The target is an HTH TetR-type domain-containing protein from Chloroflexota, possibly a single domain of it.

Target sequence: MPSTTFFNLPEAKRTTIEAAAIHEFAAHGFDGAGVNAIVAGAGIAKGSFYQYFADKADLFQYVLTLVQRKKLSLVSSLPPTANSRDIFAYLRWLFQMELLFELREPELARIEHHAYLQEPDNPRVMGGPEYFNDLLTQGLLHEDLAPYVDTLLAADVLGGVFHALGRYLVPRLEDRAVAIIEGSVPLTEEPLAQSLLDNLMEILEAGLARDPAIRKEFFPK

Starting minibinder: SSEEEREEYRELLEAVLERLDRESDGSEDDRRMILAFMVQLILMILQIIPEDAADDLVDDFDDLLREHGFDTSGPRRRIRRFRAR

In silico complex, binder last:
Amino acid sequence: MPSTTFFNLPEAKRTTIEAAAIHEFAAHGFDGAGVNAIVAGAGIAKGSFYQYFADKADLFQYVLTLVQRKKLSLVSSLPPTANSRDIFAYLRWLFQMELLFELREPELARIEHHAYLQEPDNPRVMGGPEYFNDLLTQGLLHEDLAPYVDTLLAADVLGGVFHALGRYLVPRLEDRAVAIIEGSVPLTEEPLAQSLLDNLMEILEAGLARDPAIRKEFFPK
Amino acid sequence: SSEEEREEYRELLEAVLERLDRESDGSEDDRRMILAFMVQLILMILQIIPEDAADDLVDDFDDLLREHGFDTSGPRRRIRRFRAR
């Protein structure tokens, strides 16, 4: 965790250091990021860096907390609907939140993607396999899922989907992404984004849901 | 600090609950949805909060739910199971 000296800096200086770190980690991942590049981007001496952070790993853990704080702030602005009673409605809301995060905070999302690929069970990364396994276990207990579902395997699949949304869905939005980012069209009202989320959920429900009618609709005999 | 993070997350949980409760129609279905969402929210936070703040935040969450008239026995069991992983 950063030193008290770092937290006592003027807000503008803390923000500048954070932005330089975010930029470097987003571009290169943890292993490729350089302390020299970060201090140069922040306009600070290398000695000052070590007054604030024990090492690059200490800074990276702090940056992951900034990623998660931004995600949590989005949660408060995009609450679930009243019909979030089953696992699939909740999963759709999670994917919608992640898509919004990917659109609005592409550097933070890339940092999280790097961290997830390096260590999927990283304690500083939301949406890891433990989180999805707990959610799927609740789905089995509430009989939302087919009883043959291997929750550990499904959790890995869902974690992979969750952390890949930006790579595969954002390009499909083209100019619509700009309107969502600028706030001229809410994500909840953008027809292509909602259709992509609906199609994703149809794929997941066909493979996971208890109700055979959903499977019959997808795979007519 | 971990105490500052705890206070930040406590304030987030409170703000979200107050908004959901204000926007609710008061029905049993709405209240169950609110409780389910609030549990998911604290589970998300518990993935990332420092260990030395986690117990106190869980206590804050329990108090917050009780202040809004929720039964905390189910949430308490689920949080305990999640943390025992």
């Amino acid at each position: 965790m950063p030193s008290t000296t770092f937290f006592n800096l003027p807000e503008a200086k803390r923000t500048t250091i954070e932005a330089a770190a975010i930029h470097e980690f987003a571009a290169h991942g943890f292993d490729g990021a350089g302390v020299n590049a970060i201090v140069a981007g922040a306009g600070i001496a290398k000695g000052s860096f070590y007054q604030y952070f024990a090492d690059k790993a200490d800074l990276f853990q702090y940056v992951l907390t900034l990623v998660q704080r931004k995600k949590l702030s989005l949660v408060s602005s995009l609450p679930p609907t009243a019909n979030s009673r089953d696992i699939f409605a909740y999963l759709r809301w999670l994917f919608q939140m992640e898509l919004l995060f990917e659109l609005r905070e592409p550097e933070l999302a890339r940092i999280e993607h790097h961290a997830y690929l390096q260590e999927p069970d990283n304690p500083r990364v939301m949406g890891g396999p433990e989180y999805f396994n707990d959610l799927l276990t609740q789905g089995l207990l509430h009989e939302d899922l087919a009883p043959y579902v291997d929750t550990l395997l499904a959790a890995d699949v869902l974690g992979g989907v969750f952390h890949a949304l930006g790579r595969y869905l954002v390009p499909r939005l083209e100019d619509r992404a700009v309107a969502i980012i600028e706030g001229s069209v809410p994500l909840t009202e953008e027809p292509l984004a909602q259709s992509l989320l609906d199609n994703l959920m149809e794929i997941l429900e066909a493979g996971l849901a208890r109700d055979p009618a959903i499977r019959k609709e997808f795979f007519p005999k | 600090s971990s105490e500052e993070e705890r206070e930040e997350y406590r304030e987030l949980l409170e703000a979200v609950l107050e908004r959901l409760d204000r926007e609710s129609d008061g029905s049993e279905d709405d209240r169950r949805m609110i409780l389910a969402f609030m549990v998911q929210l604290i589970l998300m936070i518990l993935q990332i909060i420092p260990e030395d703040a986690a117990d106190d935040l869980v206590d804050d969450f329990d108090d917050l739910l009780r202040e809004h008239g929720f039964d905390t026995s189910g949430p308490r069991r689920r949080i305990r199971r999640f943390r025992a992983r």

All structures and binding effects described here are computer predictions, not measurements.

## Mutant 1: Q40H

What happens when the edit Q40H puts a histidine in the binder's helix 2? Predicted binding is essentially unchanged, so the starting sequence remains the working design. Gln40 packs against the target's Tyr90 and Leu135 and hydrogen-bonds to Tyr131, while His40 keeps only Tyr90. Elsewhere, binder Leu20 gains contact with target Pro80, which may offset the loss.

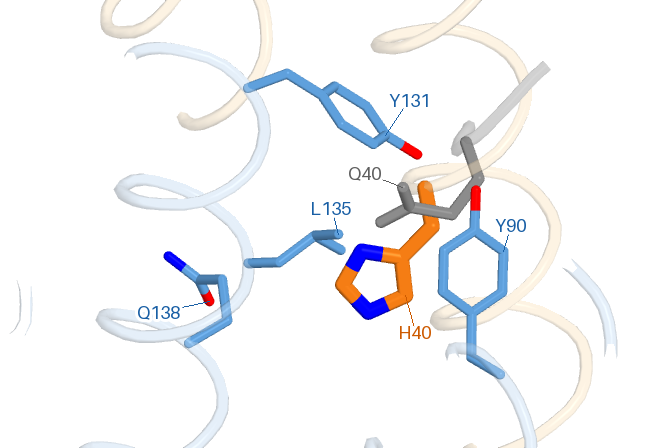
Q40H near the target's Tyr90, Tyr131 and Leu135, with the old side chain in gray, the new one in orange and target residues in blue. The close-ups each come from a single predicted structure, whose polar contacts are dashed; the discussion ignores those that don't recur across predictions.

## Mutant 2: E5D and R81N

How does the binder fare with E5D in helix 1 and R81N in helix 4? The calculation shows no real preference, and neither edit is kept. Glu5 only grazes the target's Arg69, whereas the shorter Asp5 forms a salt bridge with it. Asn81 gives up the faint contact of Arg81 with target Gln138, and binder Leu20 again meets target Pro80. A new salt bridge is no guarantee of a predicted gain.

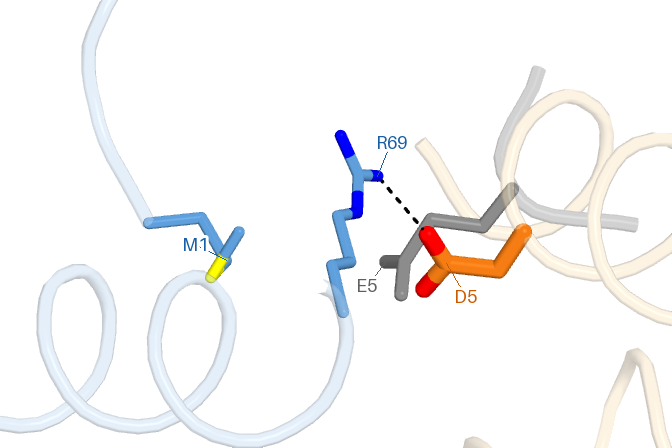
E5D with the target's Met1 and Arg69.

## Mutant 3: E5R and L12R

What about arginines in helix 1, through E5R and L12R? They are expected to make little difference and are dropped. Arg5 has no stable partner, and Arg12 merely brushes the target's Leu72 and Ser76, where Leu12 packs against Leu72. The binder shifts, and its Met44 trades target Met97 and Tyr131 for Lys71, while its Gln47 and Ile48 pick up Gln68 and Thr65. The rearrangement may compensate for the lost packing.

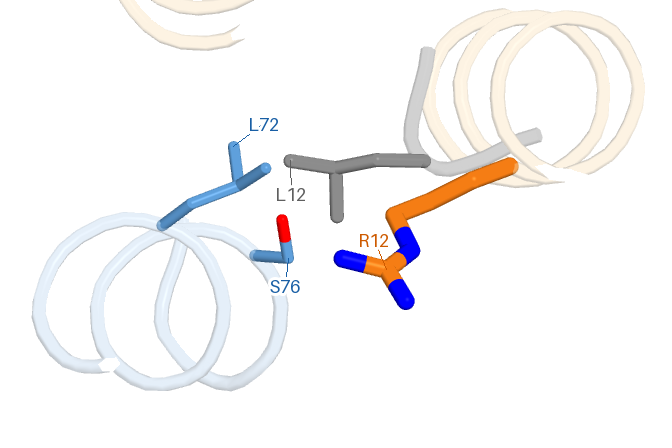
L12R with the target's Leu72 and Ser76.

## Mutant 4: A36L and G74N

What follows from A36L in helix 2 and G74N in helix 4? The pair is predicted to strengthen binding, and this mutant becomes the working design. Neither original residue holds a steady contact. Leu36 now reaches the target's Tyr90 and Leu135, while Asn74 lightly touches Gln138. Binder Arg32 also gains a salt bridge to target Asp144, and binder Leu20 packs against Pro80. Covering a hydrophobic patch with leucine is a plausible explanation, though the edits are not tested separately.

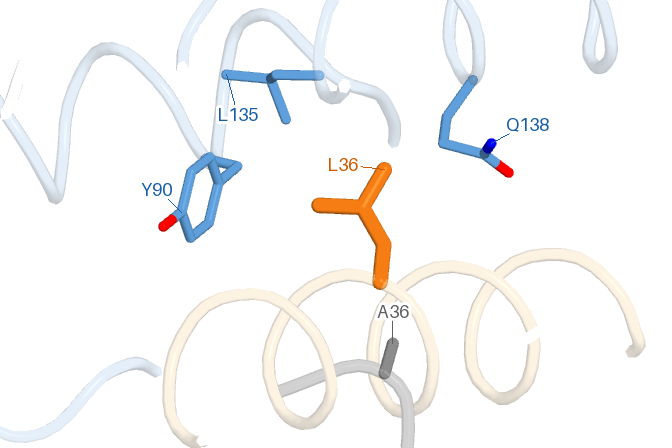
A36L with the target's Tyr90, Leu135 and Gln138.

## Mutant 5: D30S

Does D30S, early in helix 2, matter? It is favored by the calculation and joins the working design. Asp30 skims the loop holding the target's Ala82 and Ser84, and Ser30 just skims Arg85 of the same loop. Such faint contacts do not explain the gain. A small, neutral side chain may simply be easier to fit there than a carboxylate.

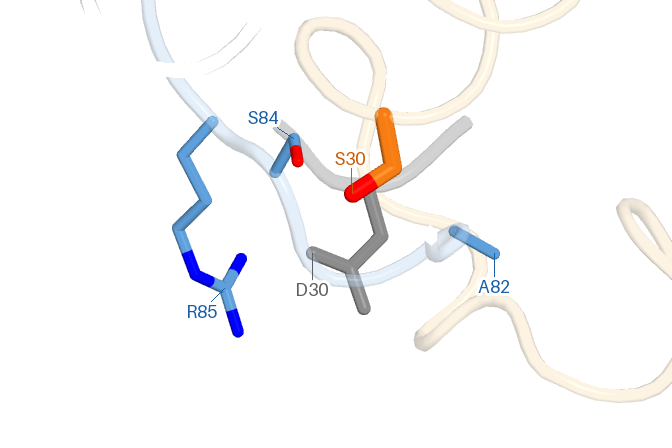
D30S with the target's Ala82, Ser84 and Arg85.

## Mutant 6: M44S

What does M44S do in helix 2? Predicted binding stays about level, and the working design keeps methionine. Met44 lies against the target's Leu72 and Met126, which the much smaller serine hardly reaches. That the loss costs so little suggests this hydrophobic packing is dispensable at this stage.

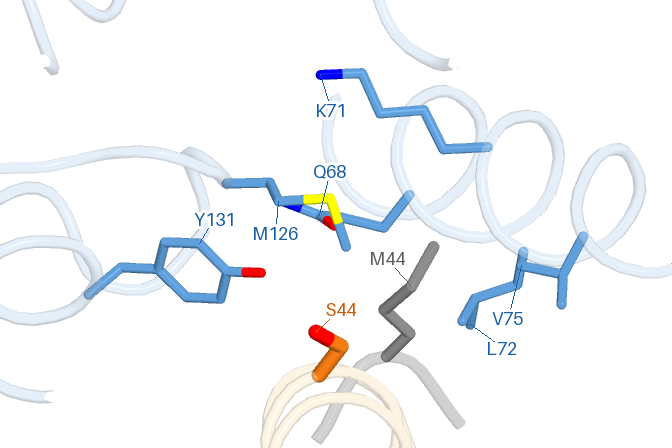
M44S among the target's Gln68, Lys71, Leu72 and Met126.

## Mutant 7: M33R and F37Y

How do M33R and F37Y, a turn apart in helix 2, affect the design? Together they are predicted to impair binding severely, and both are discarded. Met33 packs against the target's Tyr90, but Arg33 lies against Arg85, bringing like charges together. Tyr37 keeps the phenylalanine's contacts with target Pro80, Tyr90 and Trp93. Position 33 looks the likelier culprit, although a poorly accommodated tyrosine hydroxyl could also contribute.

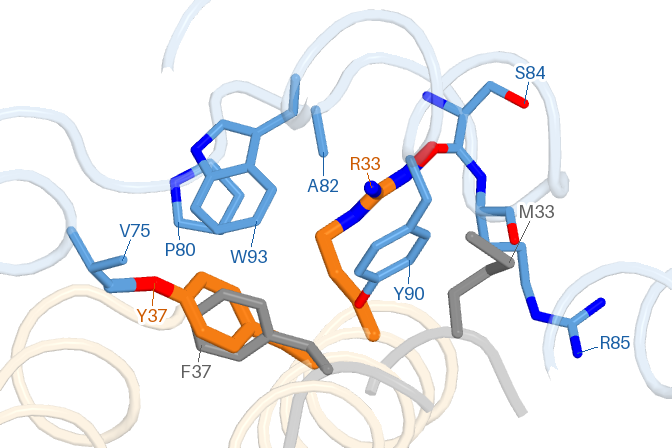
M33R and F37Y with the target's Pro80, Arg85, Tyr90 and Trp93.

## Mutant 8: E28G

What is the effect of E28G at the start of helix 2? It is expected to hurt, so glutamate stays. Glu28 has no lasting target contact, yet the mutant docks differently, with Gly28 marginally touching the target's Ser84, Arg85, Asp86 and His142. Glycine tends to destabilize helices, so the cause may lie in the binder's own structure.

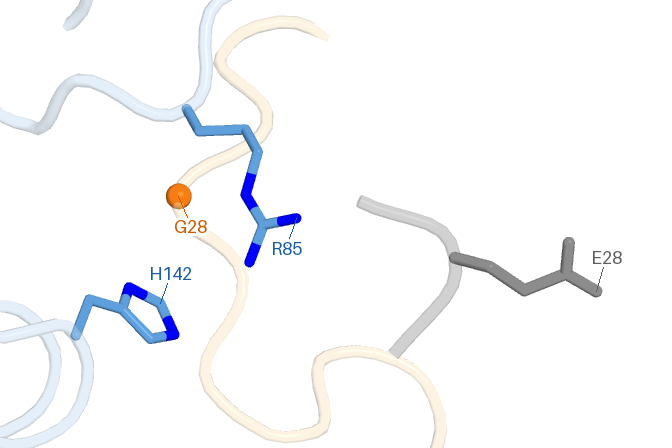
E28G with the target's Arg85 and His142, the old binder overlaid on the new pose.

## Mutant 9: I48M

What comes of I48M, late in helix 2? The calculation disfavors it, and the working design stands. Both side chains pack against the target's Gln68 and Arg69, and Met48 even adds a backbone hydrogen bond to Arg69. The contacts do not account for the decline, though branched isoleucine may fit more snugly than flexible methionine.

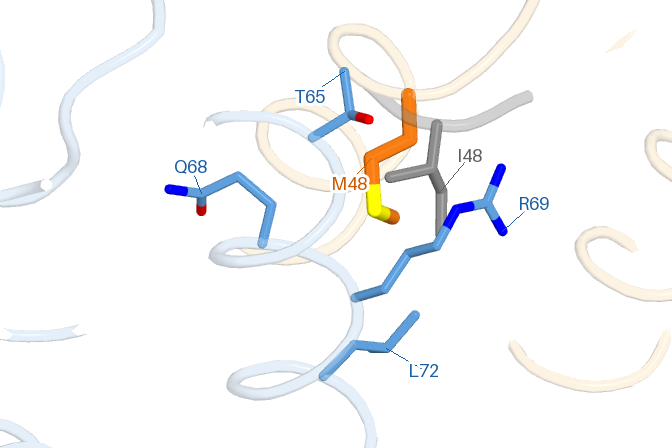
I48M with the target's Thr65, Gln68, Arg69 and Leu72.

## Mutant 10: I48D

And I48D, at the same position? This edit is predicted to weaken binding sharply and is not kept. Asp48 forms a salt bridge with the target's Arg69 and touches Thr65, but the isoleucine's packing against Gln68 is gone. The binder shifts, and its Asp29 gains a hydrogen bond to target His142. Taken with I48M, this suggests that the site rewards nonpolar bulk of a particular shape more than a complementary charge.

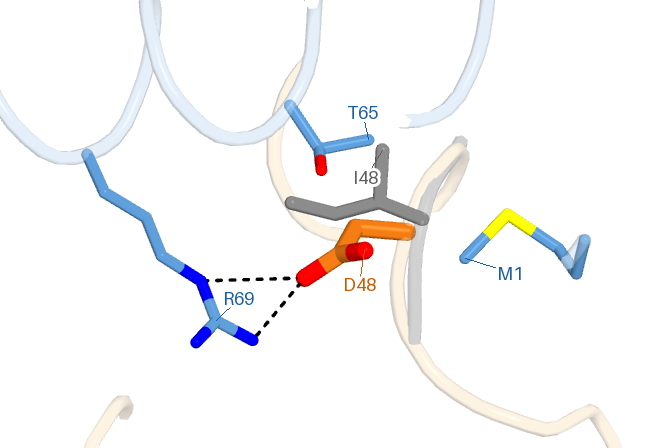
I48D with the target's Thr65 and Arg69, the old binder overlaid on the new pose.

## Mutant 11: Y9I

How does the design respond to Y9I in helix 1? The edit is strongly disfavored by the calculation, and tyrosine is retained. Tyr9 rests on the target's Leu72, while the mutant cannot be placed reliably, so its contacts are unknown. The aromatic ring may support either the interface or the binder's fold in a way isoleucine cannot.

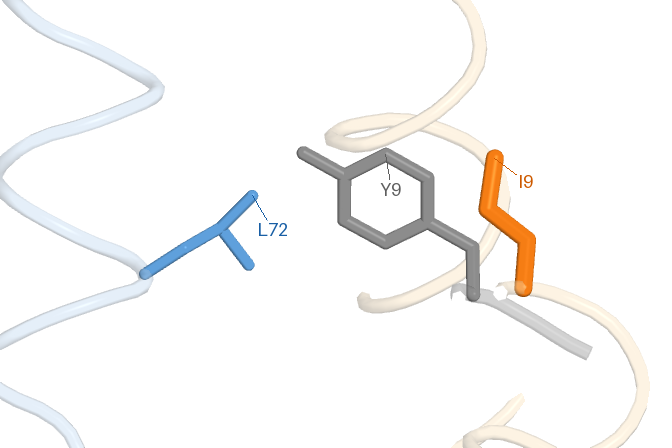
Y9I with the target's Leu72.

## Mutant 12: Q47P

What does Q47P bring to the far end of helix 2? It is predicted to improve binding and is carried forward. Pro47 keeps the glutamine's backbone hydrogen bond to the target's Arg124 and adds packing against Pro123 and Arg124. Binder Leu43 gains a backbone hydrogen bond to target Tyr131, and binder Arg78 packs against Asp134, though binder Gln40 loses its packing on Tyr131. Proline often disrupts helices, but this late in one its rigid ring may fit the target's loop at little cost.

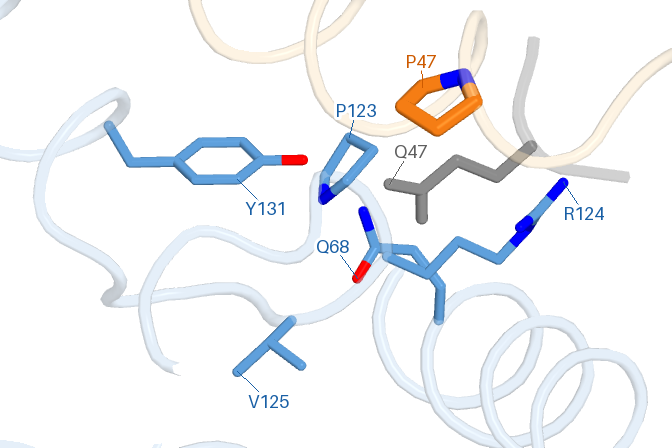
Q47P with the target's Pro123, Arg124 and Tyr131.

## Mutant 13: Q40Y and I45W

What if Q40Y and I45W add aromatic rings to helix 2? They are expected to hurt badly, and both are dropped. In the working design, Gln40 packs against the target's Tyr90 and hydrogen-bonds to Asp134, while Ile45 sits on Leu72. The mutant yields no trustworthy binding arrangement. Crowding is plausible, but cannot be pinned on either ring.

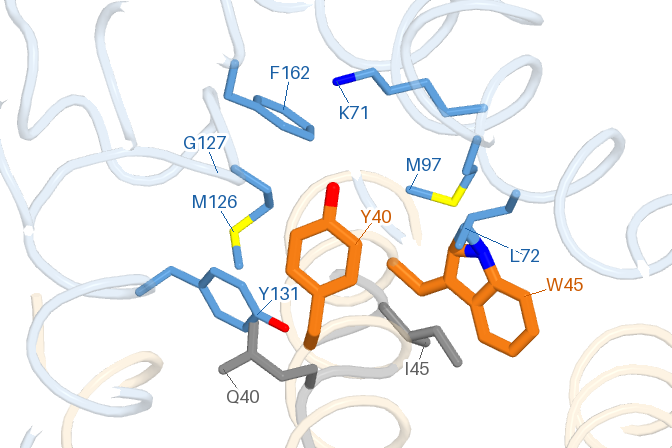
Q40Y and I45W with the target's Leu72, Met97, Met126 and Tyr131.

## Mutant 14: M33K and R78N

Where do M33K in helix 2 and R78N in helix 4 lead? The calculation heavily disfavors the pair, leaving the working design as it is. Met33 now lies along the target's Ser84, Arg85 and Asp86, whereas Lys33 meets Pro80. Asn78 loses the arginine's salt bridge to target Asp134 and its packing against Gln138. The binder shifts, gaining contacts with target Leu72 and Arg124 but losing links from its Glu5, Arg19 and Arg32. Either edit could be responsible.

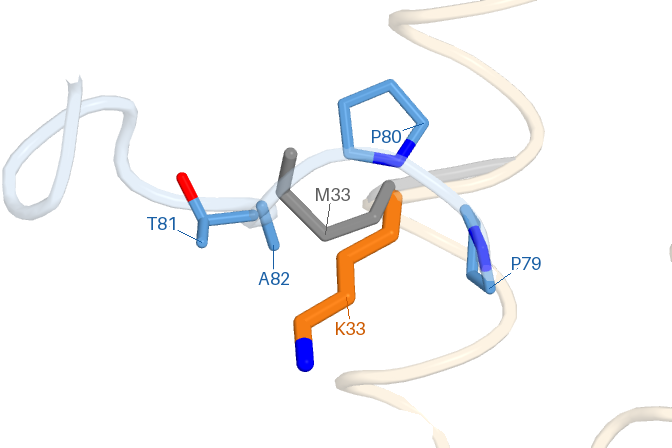
M33K with the target's Pro79, Pro80 and Ala82, the old binder overlaid on the new pose.

## Mutant 15: F82Y and R85H

What about F82Y in helix 4 with R85H at the binder's tail? A large weakening of binding is predicted, so neither is adopted. Phe82 packs against the target's Glu130 and Tyr131, but Tyr82 only grazes Pro123. His85 scarcely touches target Glu130, against which the binder's Arg85 packs. Despite new contacts from binder Arg32 and Gln40, the backbone hydrogen bonds of binder Leu43 and Pro47 disappear, suggesting that this whole side of the interface loosens.

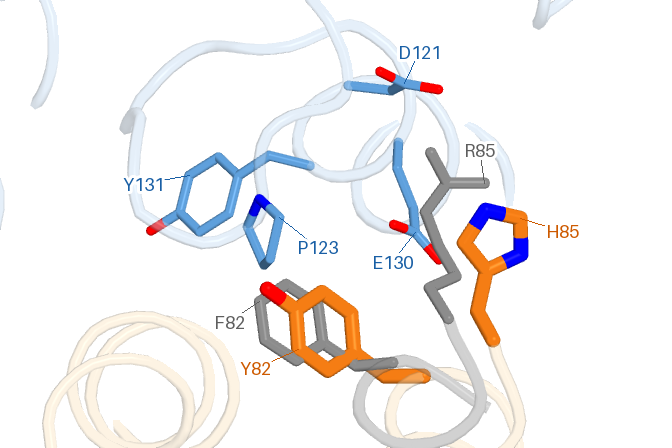
F82Y and R85H with the target's Pro123, Glu130 and Tyr131.

## Mutant 16: F37H and Q40H

How does helix 2 take F37H together with Q40H? The combination is expected to help and becomes the working design. His37 loses the phenylalanine's contact with target Val75, but keeps Pro80, Tyr90 and Trp93 and adds a hydrogen bond to Tyr90. His40 packs against target Tyr90 and Tyr131, giving up the hydrogen bond to Asp134. The target's Arg85 loses binder Met33 but gains Asp25, Ser27 and Asp29. Histidine's compact, polar ring may suit these tyrosines. Q40H alone was neutral, but in a different background, so the credit cannot be divided.

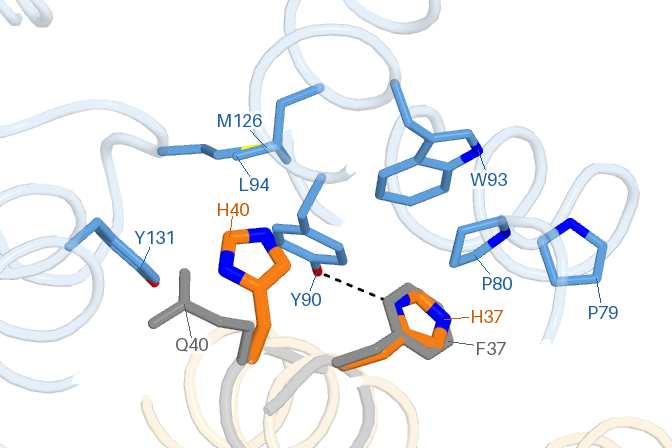
F37H and Q40H with the target's Pro80, Tyr90, Trp93 and Tyr131.

## Mutant 17: L36K

What happens with L36K in helix 2? It is predicted to impair binding greatly, and leucine stays. Leu36 nestles among the target's Ile87, Tyr90, Leu135 and Gln138, of which Lys36 keeps only Leu135. Binder Asp25 and Ser27 let go of target Arg85, and new contacts from binder Met33, Ile34 and Arg81 do not appear to compensate. A charged amine probably suits this largely hydrophobic patch poorly.

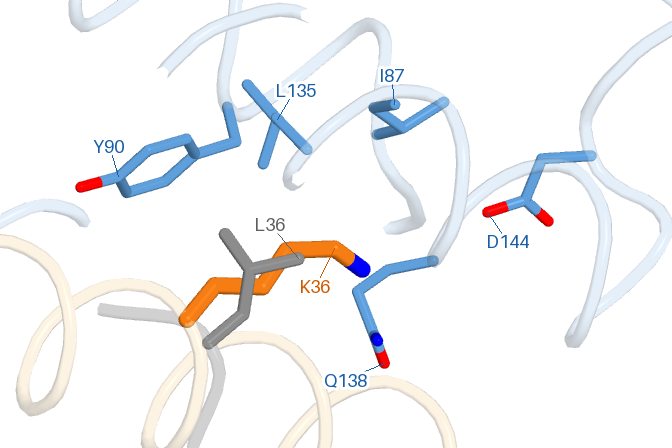
L36K with the target's Ile87, Tyr90, Leu135 and Gln138.

## What the target wants

The best design is mutant 16, which carries D30S, A36L, F37H, Q40H, Q47P and G74N. It is predicted to bind far better than the start, with a confidently modelled interface.

Final sequence: SSEEEREEYRELLEAVLERLDRESDGSEDSRRMILLHMVHLILMILPIIPEDAADDLVDDFDDLLREHGFDTSNPRRRIRRFRAR

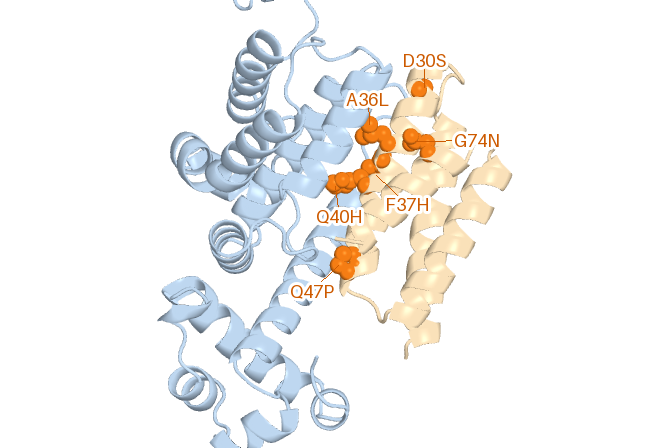
The final complex, with the target in pale blue, the binder in pale orange and side chains that differ from the start as orange spheres.

The predictions favor an interface built on the binder's helix 2. They prefer leucine at 36 for the target's Ile87, Tyr90 and Leu135, and paired histidines at 37 and 40 against its Tyr90, Trp93 and Tyr131. Proline at 47 suits the target's Pro123 and Arg124, and isoleucine at 48 suits its Gln68 and Arg69. Small, neutral serine is preferred at 30, while 44 tolerates a smaller side chain.

Around that core, the predictions support keeping binder Arg78, Phe82 and Arg85 facing the target's Glu130, Tyr131 and Asp134, and Met33 along its Ser84 and Asp86, although these were changed only in paired edits. Binder Tyr9 and Glu28 are also worth keeping, even without steady contacts in the final model.

The calculations disfavor charge at 36 or 48, glycine at 28, the combination of Tyr40 and Trp45, and possibly positive charge at 33. Overall, they favor well-fitted packing over an extra salt bridge.